# Nanobody variants against a putative zinc ribbon domain-containing protein

Target sequence, possibly a single domain of the protein: MDQTTKQMCESCGMPTDDKTSSKFDTRYCIYCQDQNTRVLKSKKEVREGSIQAAMRLMNKSRKEAEKMADEMMSKLPRWQTQKRIS

Starting nanobody (VHH): EVQLVESGGGLVQPGGSLTLSCAASGFTSSFYISAWYRQAPGKKRELVAGIMQLDVTGYMDSVKGRFTISRDNAKNSVYLQMNSLRAEDTAVYYCARILYNPHDVDNYKISWGQGTLVTVSS

Here is the predicted structure of the unmutated complex.
């Protein structure tokens, strides 16, 4: 088996491994949780990063990139309302 | 380092179908898009389709509705289903992984496969 099965950042959805998971909370990647301050990127900041990736790396207009980012983020645990709390 | 191997190319008549496969092996960093590019003779390599995290997909306009990108994480493989093929789809198709930092997207790296030729001709 040549490919490691990877966890996913619950904030941005990117696959993570031992090097890219936050040392403070393995639910998040090192880019979503600052490894010095422990502060998490805001929803607005995560959304903008996803938009920029779709625009620059998948050649999408900003309007389409926003749709793609919103669809993706709606599936991530950090941004979903849980049954007990939100 | 990741190694990408494409397969499934060949000669097909207009209106026909092909399925391209891309198997990945080796070490893989986080934060990537899996994508298919193509390059016709004398033209620049262009993005055909990409699949982001959570299987969010995007396509170039000329292939929307005809091509479908998909991923099988258990097999570490990415596929391109190409239907209703046209002469202008003739190209070498390359599998790619785009590794990027979500907070500095312009600092990205693309890993390429060797390519597989698709020829659409009567």
């Amino acid at each position: 088996m040549d490919q490691t099965t990877k966890q996913m950042c619950e904030s941005c959805g990117m696959p993570t491994d031992d090097k890219t998971s936050s040392k403070f909370d393995t639910r998040y990647c090192i880019y979503c949780q600052d490894q010095n301050t422990r502060v998490l990127k805001s929803k607005k900041e995560v959304r903008e990063g996803s938009i920029q990736a779709a625009m620059r790396l998948m050649n999408k207009s900003r309007k389409e990139a926003e749709k793609m980012a919103d669809e993706m983020m709606s599936k991530l645990p950090r941004w979903q309302t849980q049954k007990r709390i939100s | 380092e990741v190694q990408l191997v494409e397969s499934g190319g060949g000669l097909v008549q207009p209106g026909g179908s092909l399925t391209l496969s891309c198997a990945a092996s080796g070490f893989t960093s986080s934060f990537y898009i899996s994508a298919w590019y193509r390059q016709a003779p004398g033209k620049k390599r262009e993005l055909v389709a990409g699949i982001m995290q959570l299987d969010v997909t995007g396509y170039m306009d000329s292939v929307k509705g005809r091509f479908t990108i998909s991923r099988d994480n258990a097999k570490n493989s990415v596929y391109l289903q190409m239907n209703s093929l046209r002469a202008e789809d003739t190209a070498v198709y390359y599998c790619a992984r785009i590794l990027y930092n979500p907070h500095d997207v312009d600092n990205y790296k693309i890993s390429w496969g060797q390519g597989t030729l698709v020829t659409v001709s009567s």

The site on this putative zinc ribbon protein combines loops, carrying C12 to P15 and Y31, with helices rich in nonpolar residues, including A53, L57, M58, M68 and M72. The nanobody meets it mainly through its three binding loops, CDR1, CDR2 and CDR3. Numbering is sequential along each chain rather than by an antibody scheme.

All structures and binding effects described here come from computation, not measurement. Each round tests one nanobody mutation against the reference, the best design so far.

## CDR3 and the edge of CDR1

In the R97H variant, predicted recognition of the target is about equal to that of the reference. Neither arginine nor histidine makes a steady target contact from this position at the base of CDR3, and R97 stays.

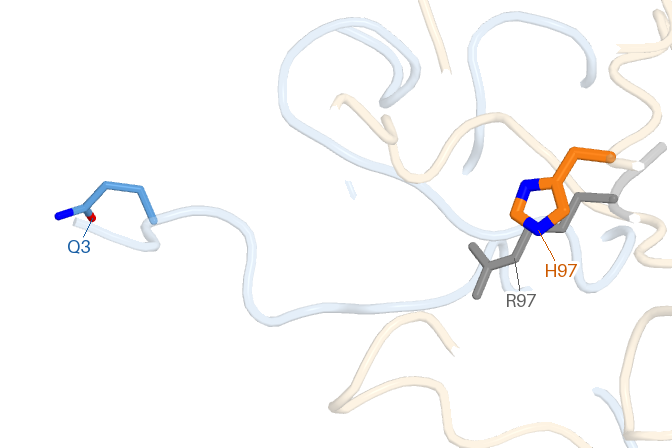
R97H is shown with target Q3, with the old side chain in gray, the new one in orange and the target residue in blue. The close-ups each come from a single predicted structure, whose polar contacts are dashed; the text counts only contacts that most of the models share.

Consider F27R, which tends to leave predicted binding alone. This CDR1 position has no stable contact with the target as either an aromatic or a charged residue, so the swap appears to cost and gain little. F27 is retained.

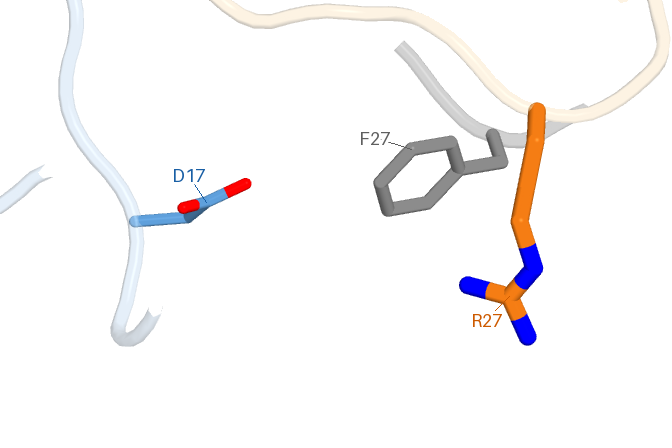
F27R is shown with target D17.

D106E appears inconsequential for modelled binding. Aspartate in CDR3 rests against target R56 and forms a salt bridge with it. Glutamate, one methylene longer, does the same, and the reference is unchanged.

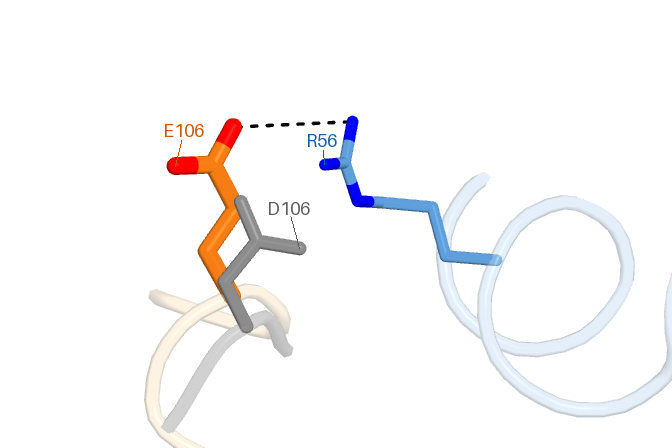
D106E is shown with target R56.

## CDR2 and the target's methionines

In the G50M variant, predicted recognition is far poorer than in the reference, and the mutation is dropped. Glycine only grazes target M58, whereas methionine packs against it. However, nanobody L47 loses target N59, and nanobody Y59 loses its backbone hydrogen bond to target K60. Nanobody K64 also parts from the like-charged target K60, evidently without compensating. The added bulk probably pushes this edge of the interface apart.

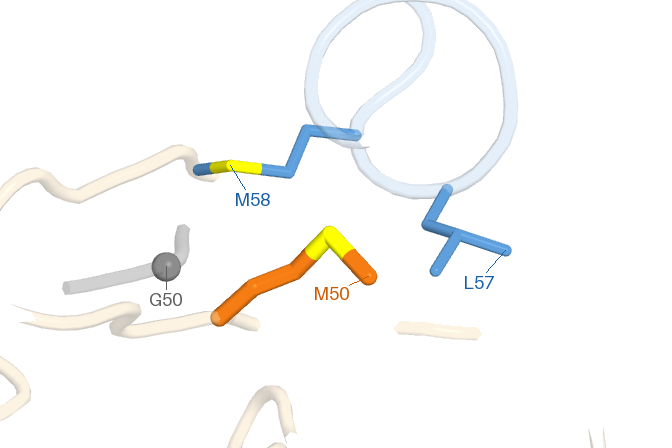
G50M is shown with target L57 and M58.

The next round tests L54T, which tends to worsen predicted binding. Leucine sits among target M8, M72, K75 and L76, with a backbone hydrogen bond to K75, while the smaller, polar threonine keeps only M72. Nanobody Q53 gains target P15 but loses G13 and its hydrogen bond to C12, and nanobody L47 loses target N59. The patch seems to need leucine's nonpolar reach, and L54 stays.

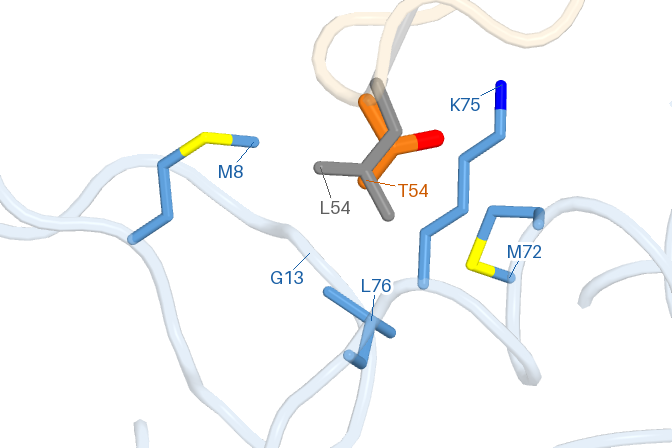
L54T is shown with target M8, G13, M72, K75 and L76.

## The CDR1 and CDR2 flanks

T28E appears to have little effect on computed binding and is not adopted. Neither threonine nor glutamate engages the target steadily from this CDR1 position, so the added negative charge has no lasting partner.

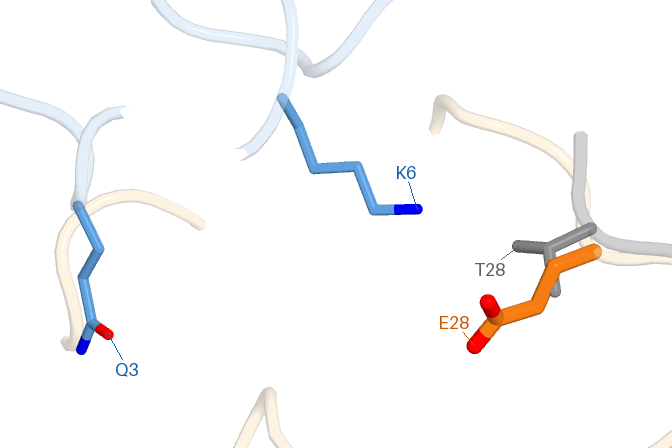
T28E is shown with target Q3 and K6.

With Y32W, modelled recognition is poorer than in the reference. Tyrosine in CDR1 lies against target P15, whereas tryptophan lies against M14 instead. Nanobody K64 again moves away from target K60. The larger ring may fit this target loop less well, and Y32 is kept.

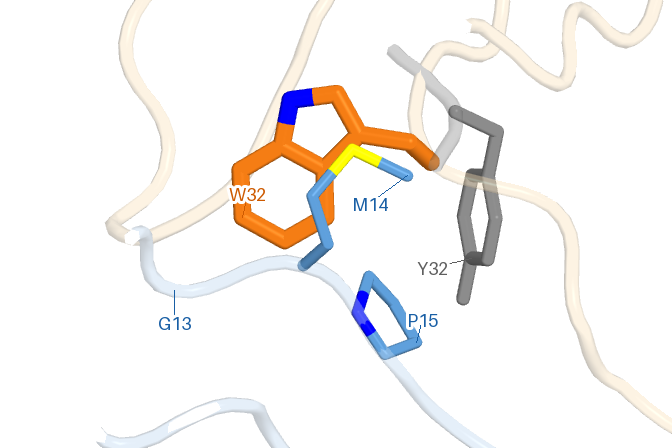
Y32W is shown with target G13, M14 and P15.

Consider G58S, which leaves predicted binding about where it was. This CDR2 glycine only brushes target M58, K60 and M68. Serine packs against M58 and hydrogen-bonds to its backbone and to K60, but nanobody Y59 loses its own backbone bond to target K60. The exchange plausibly cancels out, and G58 stays.

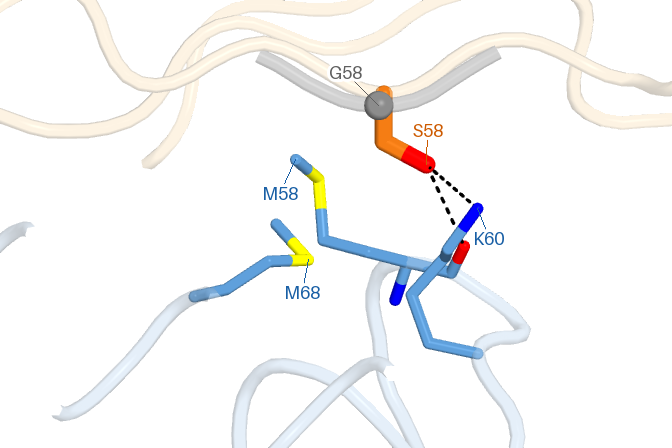
G58S is shown with target M58, K60 and M68.

T28R appears neutral for computed binding and is set aside. Arginine finds no steady partner, just as threonine and glutamate find none, which suggests that charge matters little here.

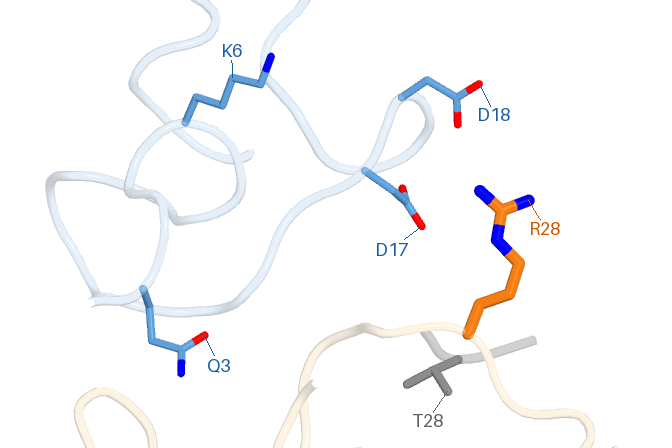
T28R is shown with target Q3, K6, D17 and D18.

In the F27H variant, predicted recognition roughly matches the reference. Histidine, like the phenylalanine it replaces, makes no persistent target contact. The starting design remains the reference.

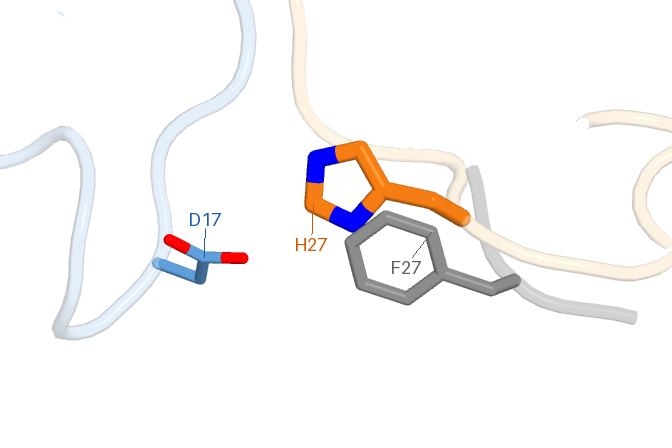
F27H is shown with target D17.

Next is G58I, which tends to leave modelled binding alone. Isoleucine turns glycine's glancing contacts with target M58, K60 and M68 into packing, and nanobody H103 gains target V46. Against this, nanobody V56 loses target M68 and M72, and the backbone bond from nanobody Y59 disappears. As with serine, new contacts seem merely to replace old ones, and glycine is retained.

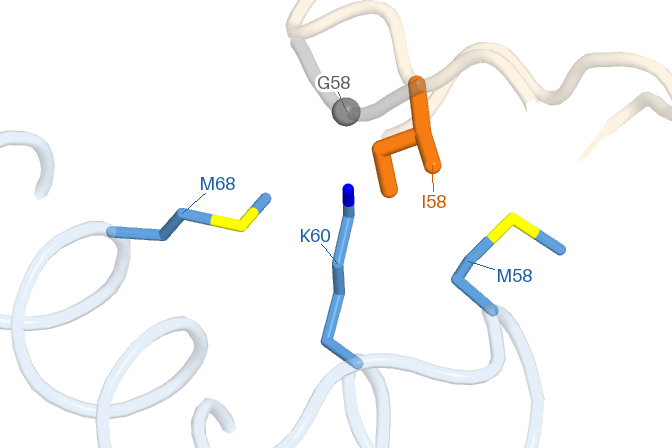
G58I is shown with target M58, K60 and M68.

G50F appears detrimental to predicted binding and is dropped. The ring reaches target M58, K60 and M68, well beyond glycine's light touch, and nanobody I98 gains target M58. Yet nanobody L47 loses target N59, nanobody M52 loses target M58, and nanobody Y59 again loses its backbone bond. Both bulky replacements at position 50 disturb the same edge, suggesting there is little room.

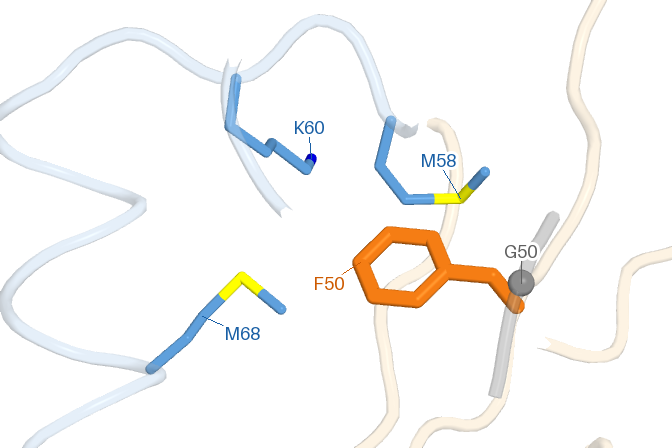
G50F is shown with target M58, K60 and M68.

## The helix carrying target R56 and L57

With D106Q, expected recognition is about equal to that of the reference, so D106 stays. Neutral glutamine gives up the salt bridge and scarcely reaches target R56. The charge pair probably contributes little, as is common where water competes for both partners.

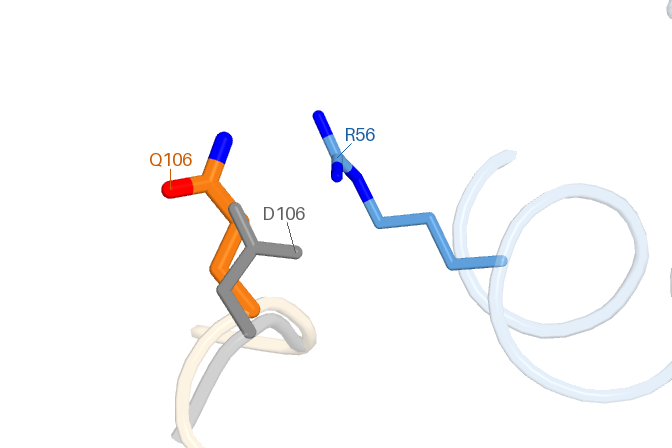
D106Q is shown with target R56.

Consider I33L, which makes little difference to predicted binding. Both isomers pack from CDR1 against target L57 and M58, so this nonpolar patch seems to accept either branching pattern. I33 is kept.

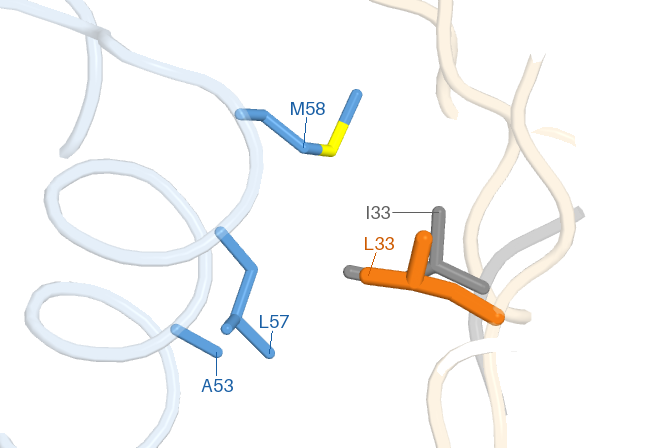
I33L is shown with target A53, L57 and M58.

## Around the target's C12 to P15 loop

F31N appears beneficial to predicted binding, and the variant becomes the reference. Phenylalanine in CDR1 contacts target M14, C29 and Y31, whereas asparagine keeps only M14. Nanobody Q53 also loses target M14 and its hydrogen bond to C12, and nanobody L47 loses target N59. These losses do not explain the improvement, although a smaller, polar residue may be easier to accommodate.

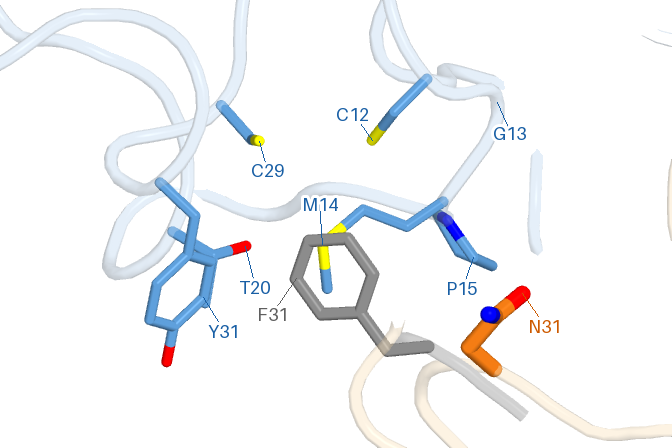
F31N is shown with target residues including M14, C29 and Y31.

In the P102I variant, built on F31N, predicted recognition is improved over the reference. The CDR3 proline touches only target M14 in this background, while isoleucine also reaches target C12, G49 and S50. Its branched nonpolar side chain plausibly fills space between the target's loop and helix, and removing proline may also free the backbone. The mutation is carried forward.

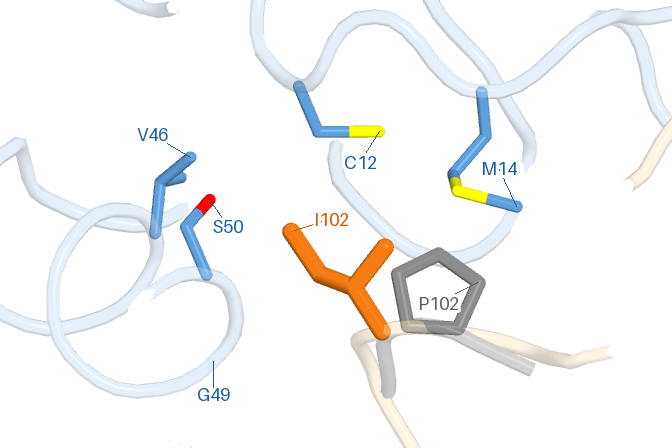
P102I is shown with target C12, M14, V46, G49 and S50.

Consider S30G, which tends to improve modelled binding and joins the reference. Serine only skims target P15, but glycine forms a backbone-to-backbone hydrogen bond with it. Nanobody S29 also bonds to that proline's backbone, and nanobody F27 now packs against target P15 and D17. Glycine's flexibility may let CDR1 settle onto the loop. This apparently outweighs the contacts that nanobody L54, I102 and H103 lose with target M8, M14 and C12, respectively.

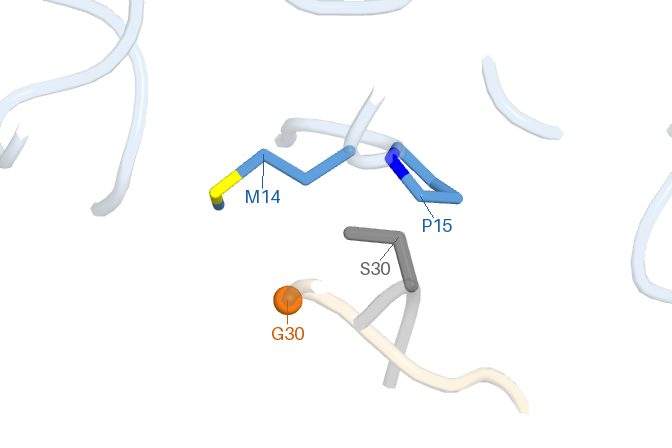
S30G is shown with target M14 and P15, with the old binder laid onto the new pose.

## CDR3 against target Y31 and R56

H103F appears inconsequential for predicted binding and is not adopted. Both rings contact target Y31, C32, K41 and V46, and phenylalanine adds E45. Nanobody I102 trades target C12 for V46, while target P15 gains nanobody Q53 but loses nanobody Y32 and the S29 hydrogen bond. The changes seem to balance.

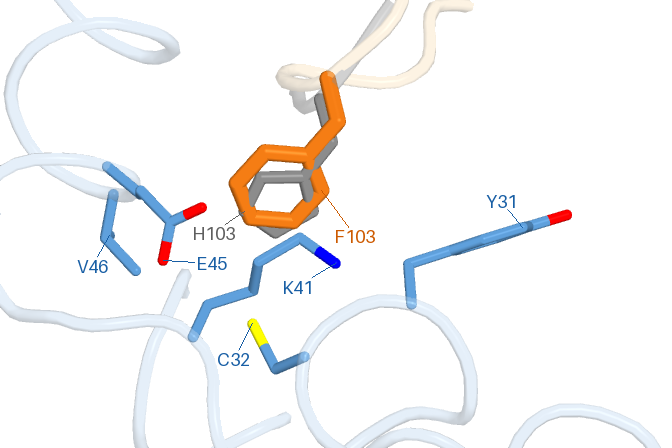
H103F is shown with target Y31, C32, K41, E45 and V46.

In the D106T variant, computed recognition is about equal to that of the reference, which stands. Threonine replaces the salt bridge with a marginal contact to target R56, and nanobody N101 loses target Y31. As with glutamine, the negative charge appears dispensable.

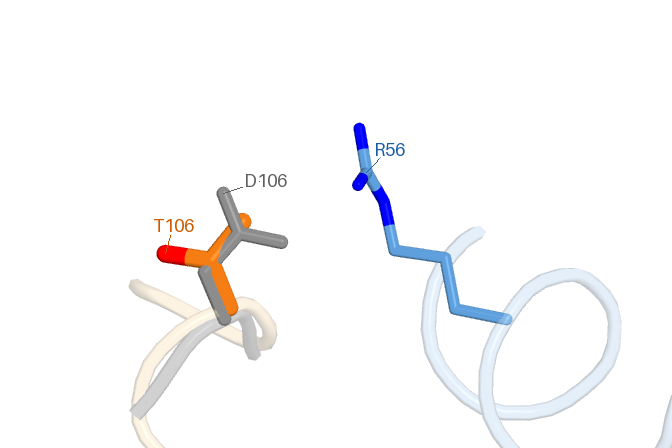
D106T is shown with target R56.

## The resulting interface

The best design carries F31N, P102I and S30G. Its predicted binding is far better than that of the start, and its interface is modelled with confidence.

Final nanobody: EVQLVESGGGLVQPGGSLTLSCAASGFTSGNYISAWYRQAPGKKRELVAGIMQLDVTGYMDSVKGRFTISRDNAKNSVYLQMNSLRAEDTAVYYCARILYNIHDVDNYKISWGQGTLVTVSS

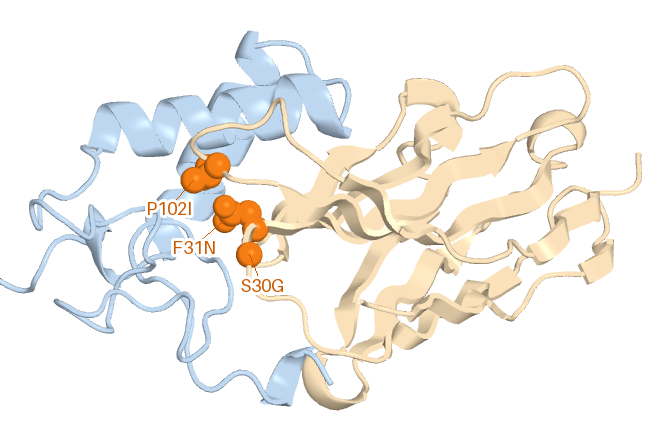
The whole final complex is shown with the target in pale blue, the nanobody in pale orange and the side chains that differ from the start as orange spheres.

The predictions favor a binder that covers the target's helices with nonpolar side chains. Nanobody I33, M52, I98, Y100, V105 and Y108 gather around target A53, L57 and M58, although only position 33 is varied here. Leucine is preferred to threonine at nanobody position 54, against target M72, K75 and L76. Isoleucine is preferred to proline at 102, against target C12, G49 and S50.

Beside target M14 and P15, the predictions favor a less bulky, more flexible CDR1, with glycine at 30 and asparagine at 31. Nanobody positions 28, 58, 97, 103 and 106 tolerate the replacements tried without gain. So does 27, but it is tested only before it joins the interface. The changes to avoid are bulk at 50, tryptophan in place of tyrosine at 32, and a short polar side chain at 54.